User: I'd like to work through a nanobody meant to bind a DUF503 domain-containing protein from Thermotogae, one change at a time. The sequences, numbered straight along each chain:
Target: MRFGRLTITAKLHMISSLKMKRSLLKHVLSRLRKDYNISIIESGLHDSKDWTELTVSIVALASGQIDSIFESIERDVSTINGLEVVSGEKETW
Starting binder: QVQLQESGGGLVQAGGSLRLSCAVSGIIISSISMYWYRQAPGKQRELVAIITPGGKTFYADSAKGRFTISRDNTKNTVYLQMDNLKPEDTAVYYCNAQRNGVSYWGQGTQVTVSS

Co-folded model of the target and the binder:
């Protein structure tokens, strides 16, 4: 049994307010929760309209399953218009 | 019980350097991201620098190449080295941590850069 954490750091483009950021992230997080069996939150940078930090956690039987899911999540987030992923830090136990 | 205490601010001439420190108690910083923000008079608070648990660093465009965020996990302390300071860097600087959905802020340290 393995646990995984993925921390995504991303720049937000064309976001004019924290309200607009929250609306975008609400949709992003909702979609990811539907597509994956994960827990996800904005874990930092709450007071920045230009940046976000998202943290994902998961449990799986093997680390290879976790790696595959995290790669898919990073890819999905990278395709969102106005959102530029600059880092994805992973840890498994 | 979590406290963040900034220090190291002051008055400096343009082109000079300062090193800010943020002593953290009540939370172990080695497993979370730490941030520096700043707020100039009449402006919104803005992100300056990020350091991740893995030690990767990221900077606002205004700080890139001049500022360096670092940490000492044994002292539970985060630093911001600021070089080649400009009058536009004048602001109150805050360190920030977030854990378990809670955001923690220090009281801030004033940096004033004279021309």
């Amino acid at each position: 049994m393995r646990f995984g954490r993925l921390t995504i750091t991303a720049k937000l483009h064309m976001i004019s307010s924290l309200k607009m950021k929250r609306s975008l992230l609400k949709h992003v997080l909702s979609r990811l929760r539907k597509d994956y069996n994960i827990s996800i939150i904005e874990s930092g940078l709450h007071d920045s309209k230009d940046w976000t930090e998202l943290t994902v956690s998961i449990v799986a039987l093997a680390s290879g399953q976790i790696d595959s899911i995290f790669e898919s999540i990073e890819r999905d987030v990278s395709t969102i218009n106005g959102l530029e992923v600059v880092s994805g830090e992973k840890e498994t136990w | 019980q979590v406290q963040l205490q900034e220090s190291g601010g002051g008055l400096v001439q343009a082109g000079g350097s300062l090193r800010l420190s943020c002593a953290v108690s009540g939370i172990i910083i080695s497993s979370i991201s730490m941030y520096w923000y700043r707020q100039a008079p009449g402006k919104q608070r803005e992100l300056v620098a990020i350091i991740t648990p893995g030690g990767k660093t990221f900077y606002a465009d205004s700080a890139k190449g001049r500022f360096t965020i670092s940490r000492d996990n044994t002292k539970n302390t985060v630093y911001l080295q600021m070089d080649n300071l400009k009058p536009e860097d004048t602001a109150v600087y805050y360190c920030n941590a977030q854990r378990n959905g809670v955001s923690y802020w220090g009281q801030g340290t004033q940096v004033t850069v004279s021309s």
How does the starting design sit on the target?

Advisor: Not in any way we can rely on. The model gives no dependable placement, so we can't say which binder residues touch what. That design is our first baseline. Keep in mind that everything here about structure and binding is inferred by computation, not observed in an experiment.

User: Let's begin in CDR1 with S31N, which trades a small polar side chain for a larger one. S31 has no reliable contacts to list. Is predicted binding gained or reduced?

Advisor: Neither; it's predicted to be unchanged, so the baseline stays as it was. N31 has no dependable placement either, so the contacts offer no explanation.

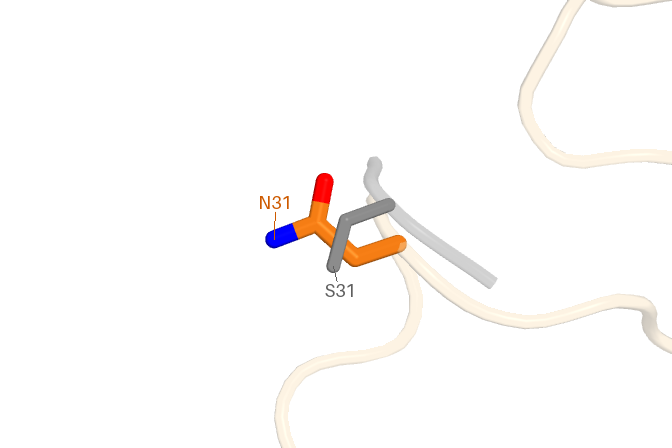
S31N, with the old side chain in gray and the new one in orange; no target residue is close enough to be drawn. In every panel, a dashed line is a polar contact in that particular model; the text goes by what most predictions agree on, which may be fewer bonds.

User: Two positions along, S33H puts a bulky ring where there was a small hydroxyl. S33's contacts are just as unclear. Is the interaction likely to be reinforced?

Advisor: No, the model expects it to be undermined. We keep S33. The variant isn't placed with confidence, so any clash or lost contact would be guesswork.

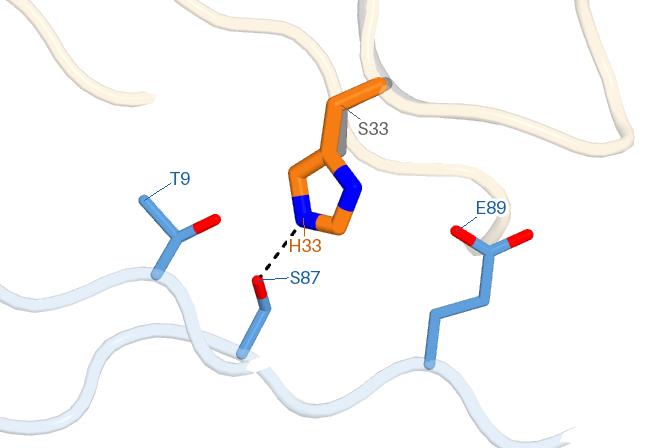
S33H, with the old binder laid onto the new pose, near target residues T9, S87 and E89.

User: Now CDR2. G54S adds a small polar side chain to a glycine in the loop, again with no trustworthy contacts beforehand. What does it do to affinity for the target?

Advisor: It lowers it, by prediction, and G54 stays. With neither version reliably placed, the contacts can't tell us why. Glycine does allow backbone shapes that serine disfavors, which may matter in a tight loop.

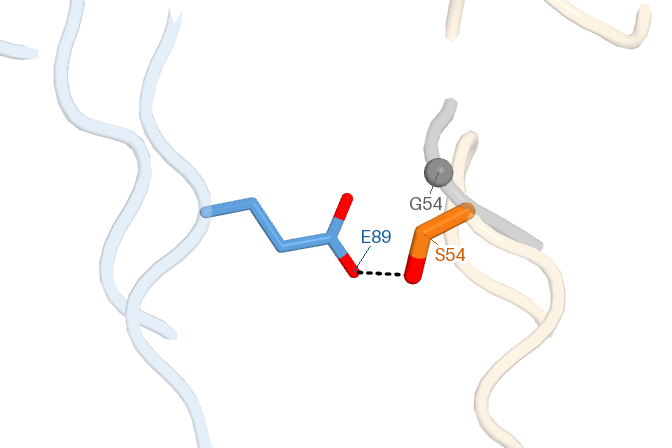
G54S in CDR2, with target residue E89 drawn.

User: What would you expect if Y35L were applied and tested? It replaces an aromatic ring and its hydroxyl, at the end of CDR1, with a greasy aliphatic chain. Y35's partners are still uncertain.

Advisor: Expect weaker binding, according to the model. The baseline keeps Y35. There is still no dependable pose, so the contacts don't show what the tyrosine was contributing.

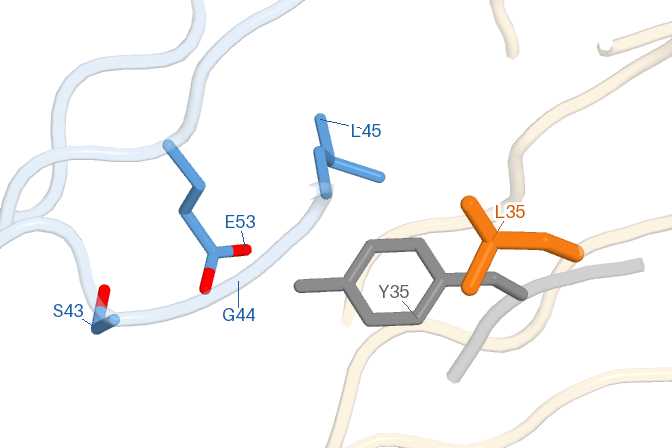
Y35L in CDR1, with target residues S43, G44, L45 and E53 drawn.

User: Back in CDR2, P53L swaps a rigid proline for a flexible, greasy leucine. P53 has no reliable contacts. Would this variant improve our hit?

Advisor: Yes, a large improvement is predicted, and P53L becomes part of the baseline. The binder now has a confident pose, with L53 resting against the target's R5. Leucine may help by lying along the nonpolar part of that arginine, though one contact hardly accounts for so large a change.

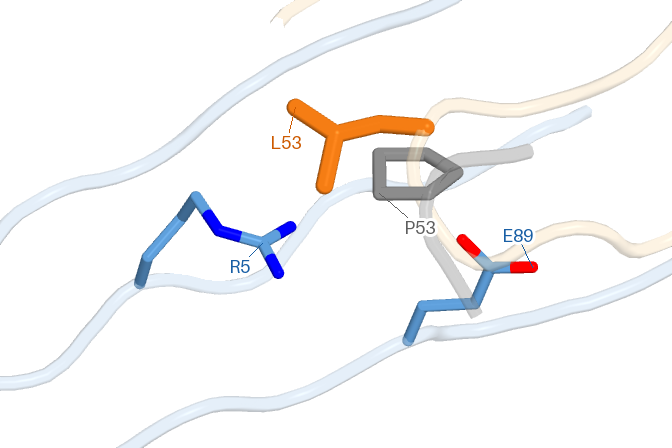
P53L in CDR2, with target residues R5 and E89 drawn.

User: With a pose to read, F58 at the end of CDR2 lies against the target's T9, W51, V86 and S87. F58H keeps a ring but makes it smaller and more polar. Is predicted binding gained or reduced?

Advisor: Gained, the model says, so H58 joins the baseline. It still lies against T9, W51 and V86, and now hydrogen-bonds to S87. A plausible reason is that histidine keeps a flat ring for the nonpolar neighbors while offering a polar group to the serine.

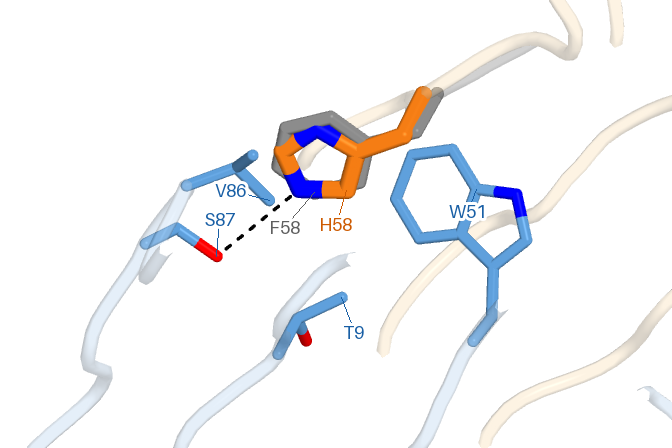
F58H, with target residues T9, W51, V86 and S87 drawn.

User: Y35 can now be read too: it lies against the target's G44 and L45 and hydrogen-bonds to E53. Is the interaction likely to be reinforced by Y35M?

Advisor: No, it's predicted to be undermined, and Y35 stays. M35 keeps L45 but loses G44 and the bond to E53, while the binder's L47 also comes away from L45. Methionine is greasy but has neither a ring nor a hydrogen-bonding side chain, which may be why it falls short here.

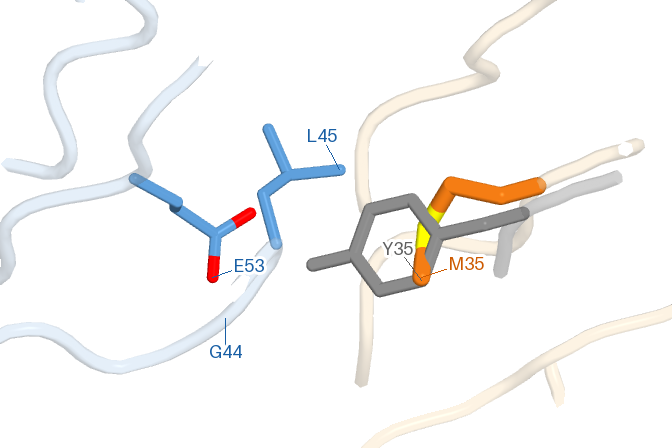
Y35M, with target residues G44, L45 and E53 drawn.

User: On to CDR3. Q98 sits against the target's G44 and H46, and its side chain hydrogen-bonds to D47 and to the backbone of L45 and H46. Q98F would give up that polar group for a ring. What does it do to affinity?

Advisor: Nothing meaningful; predicted affinity holds steady, and Q98 remains. F98 lies against S43 and H46 instead, with no hydrogen bonds. Perhaps the ring's nonpolar contact makes up for the polar ones it loses.

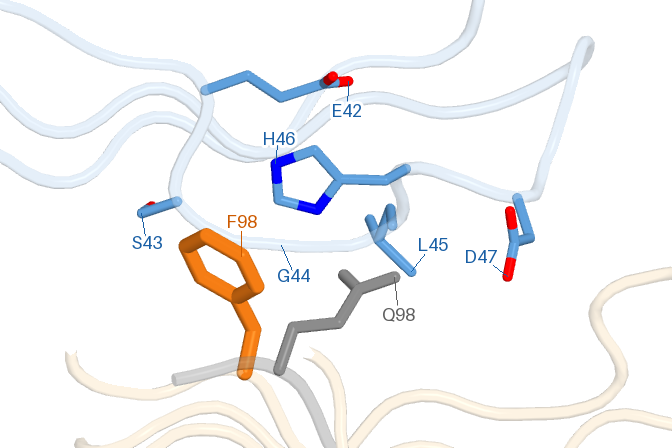
Q98F in CDR3, with target residues E42, S43, G44, L45, H46 and D47 drawn.

User: Next door, R99 has no steady contact with the target. What would you expect if R99Y, a charged chain traded for an aromatic one, were applied and tested?

Advisor: Expect stronger binding, by the model's estimate. Y99 enters the baseline. Yet it makes no steady target contact either, so the contacts don't explain the gain. An effect on the shape of CDR3 is possible, but nothing here shows it.

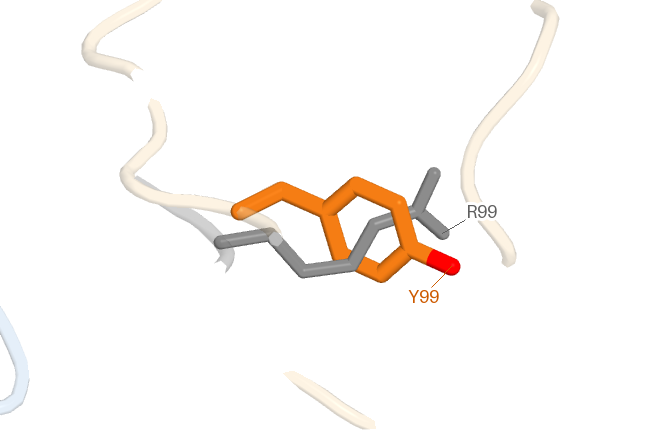
R99Y in CDR3; no target residue is close enough to be drawn.

User: Let's return to H58, which touches T9, W51 and V86 and hydrogen-bonds to S87. H58Q stays polar but drops the ring. Would swapping it in improve our hit?

Advisor: No, the model predicts a severe setback, and H58 stays. Q58 still reaches W51 and V86, but T9 and the bond to S87 are gone. The likely lesson is that a polar side chain without a ring doesn't fill this spot well.

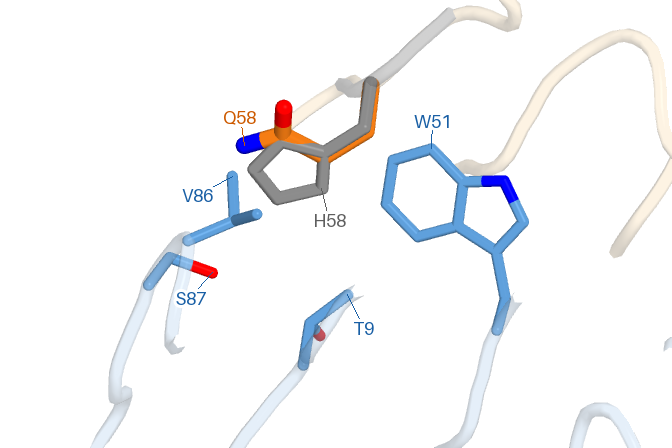
H58Q, with target residues T9, W51, V86 and S87 drawn.

User: Here's a triple variant: G54L and K56R in CDR2, with Q98E in CDR3. G54 only grazes the target's E89. K56 lies against E89 and hydrogen-bonds to the backbone of G88. Q98 lies against G44 and H46. Is predicted binding gained or reduced?

Advisor: Reduced, and by a wide margin. None of the three substitutions is kept. The confident pose disappears, so there are no new contacts to compare, and with three changes made together this variant can't say which one is responsible.

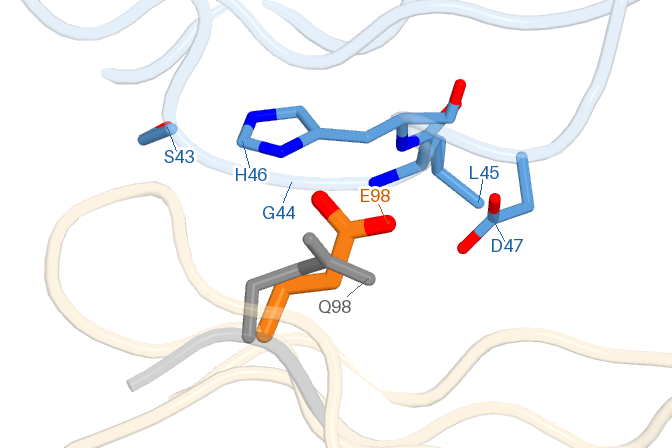
Q98E from the triple variant, laid onto the earlier design's pose, near target residues S43, G44, L45, H46 and D47.

User: At position 58 again, H58I offers a greasy, branched side chain in place of the ring that touches T9, W51 and V86 and bonds to S87. Is the interaction likely to be reinforced?

Advisor: No, it's likely to be badly undermined, as modelled. The baseline keeps H58. I58 lies against T9, W51 and S87 but loses V86 and the hydrogen bond. Contacts elsewhere go too: Y37 with D47, I50 with W51, and T52 with E89. Greasiness without a flat ring appears not to be enough.

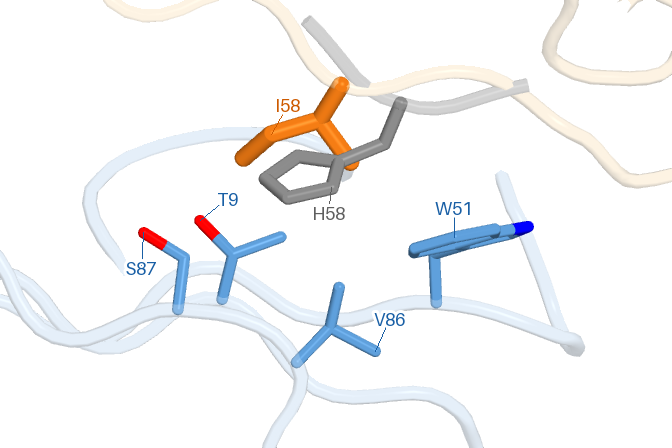
H58I, with target residues T9, W51, V86 and S87 drawn.

User: Q98 currently lies against G44 and H46. What would Q98R, which brings a long, positively charged side chain, do to affinity for the target?

Advisor: It lowers it, by prediction, so Q98 stays. The binder settles in a different pose, where R98 forms a salt bridge with E53, hydrogen-bonds to T9 and lies against E89. Those look attractive on their own, but the arginine may be drawing the binder toward acidic residues at the expense of the better arrangement.

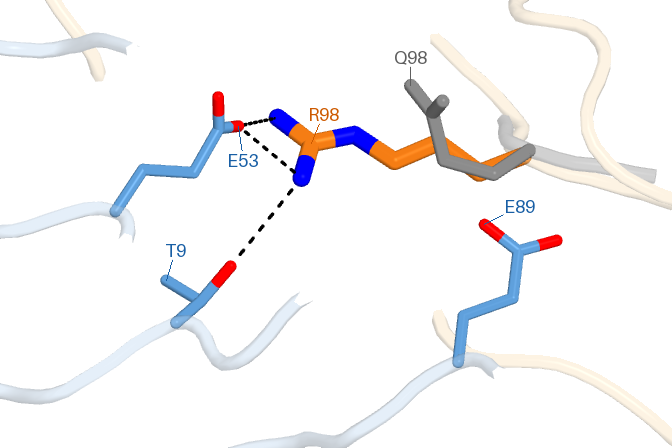
Q98R, with the old binder laid onto the new pose, near target residues T9, E53 and E89.

User: Then what would you expect from Q98E alone, with G54 and K56 left in place? It starts from the same contacts with G44 and H46.

Advisor: Expect roughly unchanged binding, in the model's view; Q98 is retained. E98 still lies against G44 and H46 and adds hydrogen bonds to H46 and to the backbone of L45 and H46, but its negative charge sits close to D47. Repulsion there may cancel the gains. It also suggests that the triple variant's collapse came mainly from G54L, K56R or the combination, not from Q98E by itself.

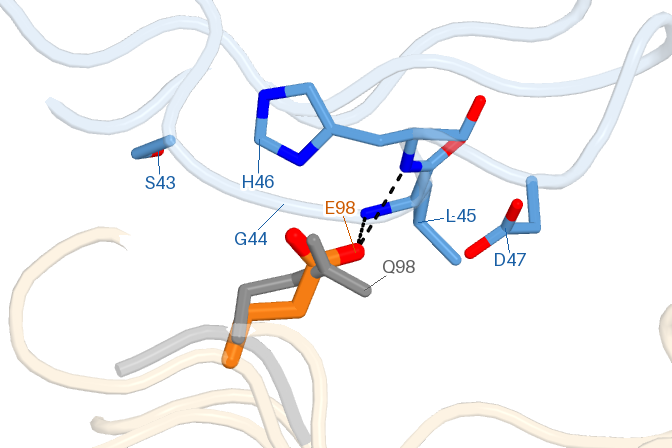
Q98E alone, with target residues S43, G44, L45, H46 and D47 drawn.

User: Y59, at the edge of CDR2, only brushes the target's W51. Would the Y59R variant, with a positive charge there, improve our hit?

Advisor: No, it's predicted to be a lateral change, and Y59 stays for now. R59 brushes W51 just as lightly. The binder's K64 is no longer crowded against the target's like-charged K11, but that brings no predicted benefit. The position probably lies too far out to matter much.

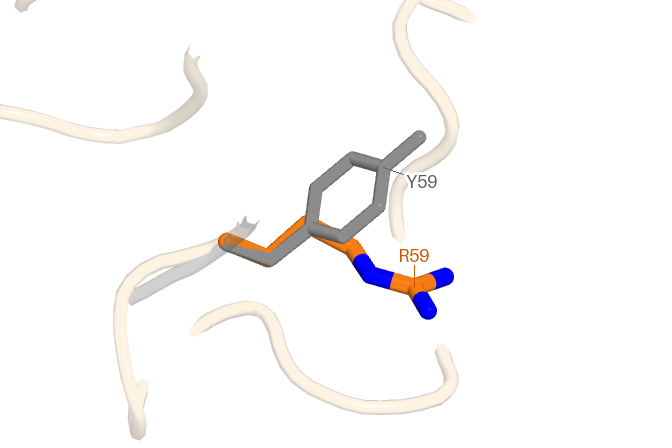
Y59R; no target residue is close enough to be drawn.

User: Another triple: Y35H, Y59L and S103T. Y35 lies against G44 and L45, and hydrogen-bonds to E53 and the backbone of L45. Y59 skims W51, and S103, late in CDR3, hydrogen-bonds to D47. Is predicted binding gained or reduced?

Advisor: Gained, as predicted, and all three substitutions enter the baseline. Oddly, the listed contacts shrink: H35 keeps only L45, L59 still skims W51, and T103 makes just slight contact with H46 and D47. So the contacts don't explain the gain, and no single substitution can claim it.

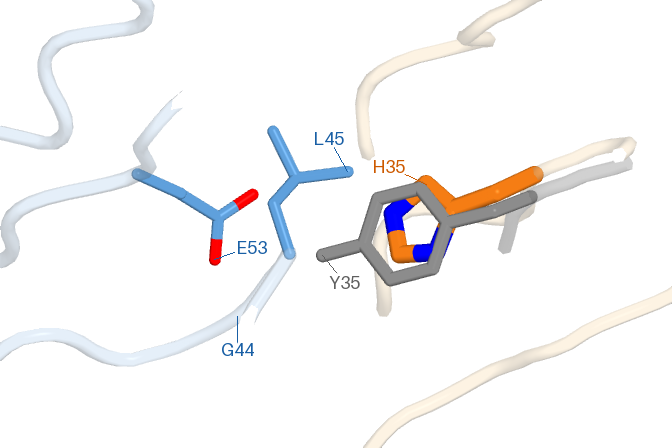
Y35H from the triple variant, with target residues G44, L45 and E53 drawn.

User: G55 in CDR2 makes only marginal contact with the target's E89. Is the interaction likely to be reinforced by G55F, which adds a large ring?

Advisor: No, it's likely to be undermined, the model suggests. G55 stays. F55 touches E89 no more firmly than before, so the added bulk buys nothing visible. It may strain the loop, but the contacts don't show that.

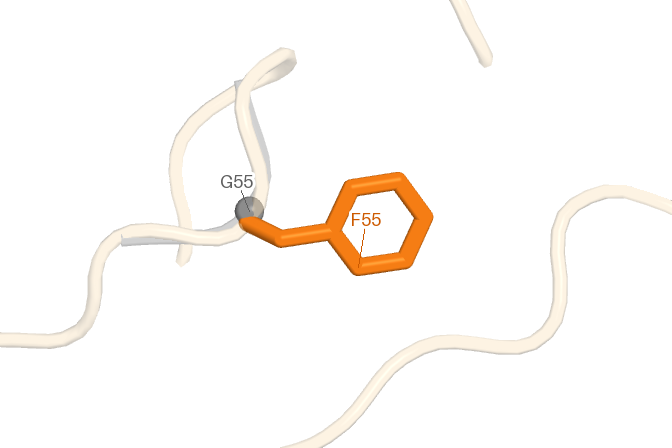
G55F in CDR2; no target residue is close enough to be drawn.

User: What does H58F do to affinity in the current baseline? H58 still touches T9, W51 and V86 and bonds to S87, and this would restore the original phenylalanine.

Advisor: Nothing meaningful; predicted affinity holds steady, and H58 stays. F58 lies against T9, W51, V86 and S87. The bond to S87 goes, as does K56's bond to the backbone of G88. The ring's nonpolar contact probably compensates. Histidine's earlier advantage over phenylalanine doesn't clearly carry over to this background.

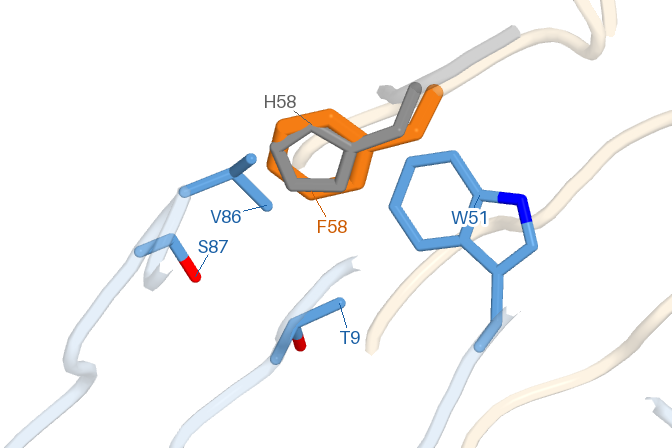
H58F, with target residues T9, W51, V86 and S87 drawn.

User: And what would you expect if L59Y, reversing one part of the second triple, were applied and tested? L59 just skims W51.

Advisor: Expect roughly unchanged binding, by prediction, so L59 remains. Y59 lightly touches K11 and W51, while L47 loses its contact with L45. This suggests that Y59L added little to the triple's gain, leaving Y35H and S103T, singly or together, as the likelier sources.

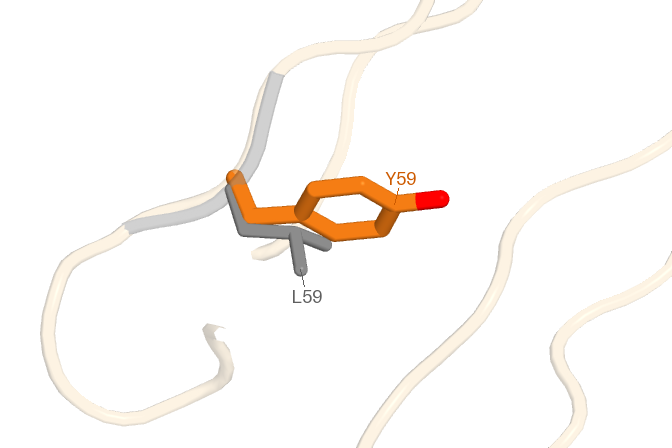
L59Y; no target residue is close enough to be drawn.

User: So where does that leave us overall?

Advisor: The last baseline is the best design, predicted to be far better than the start. It carries Y35H, P53L, F58H, Y59L, R99Y and S103T:
Final binder: QVQLQESGGGLVQAGGSLRLSCAVSGIIISSISMHWYRQAPGKQRELVAIITLGGKTHLADSAKGRFTISRDNTKNTVYLQMDNLKPEDTAVYYCNAQYNGVTYWGQGTQVTVSS

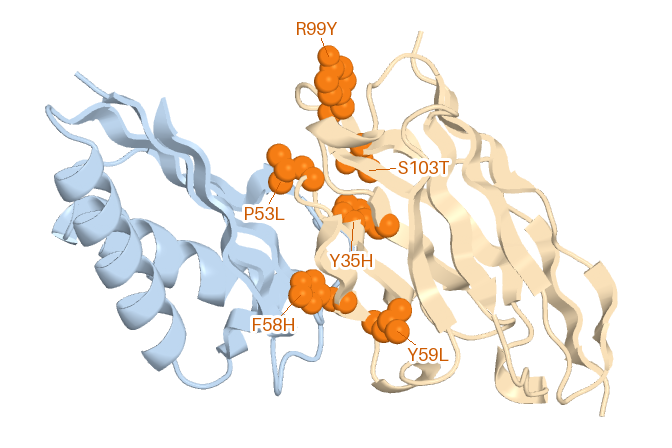
The whole final complex, with the target in pale blue, the binder in pale orange and the side chains that differ from the start as orange spheres.

User: What does this target want from a binder, then?

Advisor: The predictions favor a flat aromatic ring at position 58, against T9, W51 and V86. Histidine and phenylalanine both serve, while glutamine and isoleucine are far worse. Nearby, K56 reaches E89 and the backbone of G88, and T52 also bonds to E89. K56R failed only in company, so arginine there remains unresolved.

In the rest of CDR2, leucine is much preferred to proline at 53, although its contact with R5 is not among the final design's main ones. Keep 54 and 55 as glycine: G54S and G55F are both predicted to weaken binding, though G54S was judged without a reliable pose.

Around L45, the binder's I50, L47 and H35 supply nonpolar contact. At 35, avoid plain aliphatic chains: leucine and methionine both do worse than tyrosine. Histidine is acceptable there, but its own contribution is unproven. S33 bonds to E53 and is best left small, since histidine there is predicted to be worse.

Position 98, facing G44, H46 and the backbone of L45, is forgiving. Glutamine, glutamate and phenylalanine come out about level, but arginine shifts the pose and weakens predicted binding. Position 59 is at the edge and tolerates tyrosine, arginine or leucine. Tyrosine at 99 helps for reasons the contacts don't reveal.

Finally, mind the charges: D61 pairs well with the target's K11, while K64 sits uncomfortably close to that same lysine. Y37 and W105 cover D47, but neither they nor D61 and K64 were varied, so their importance is inferred from the predicted pose alone.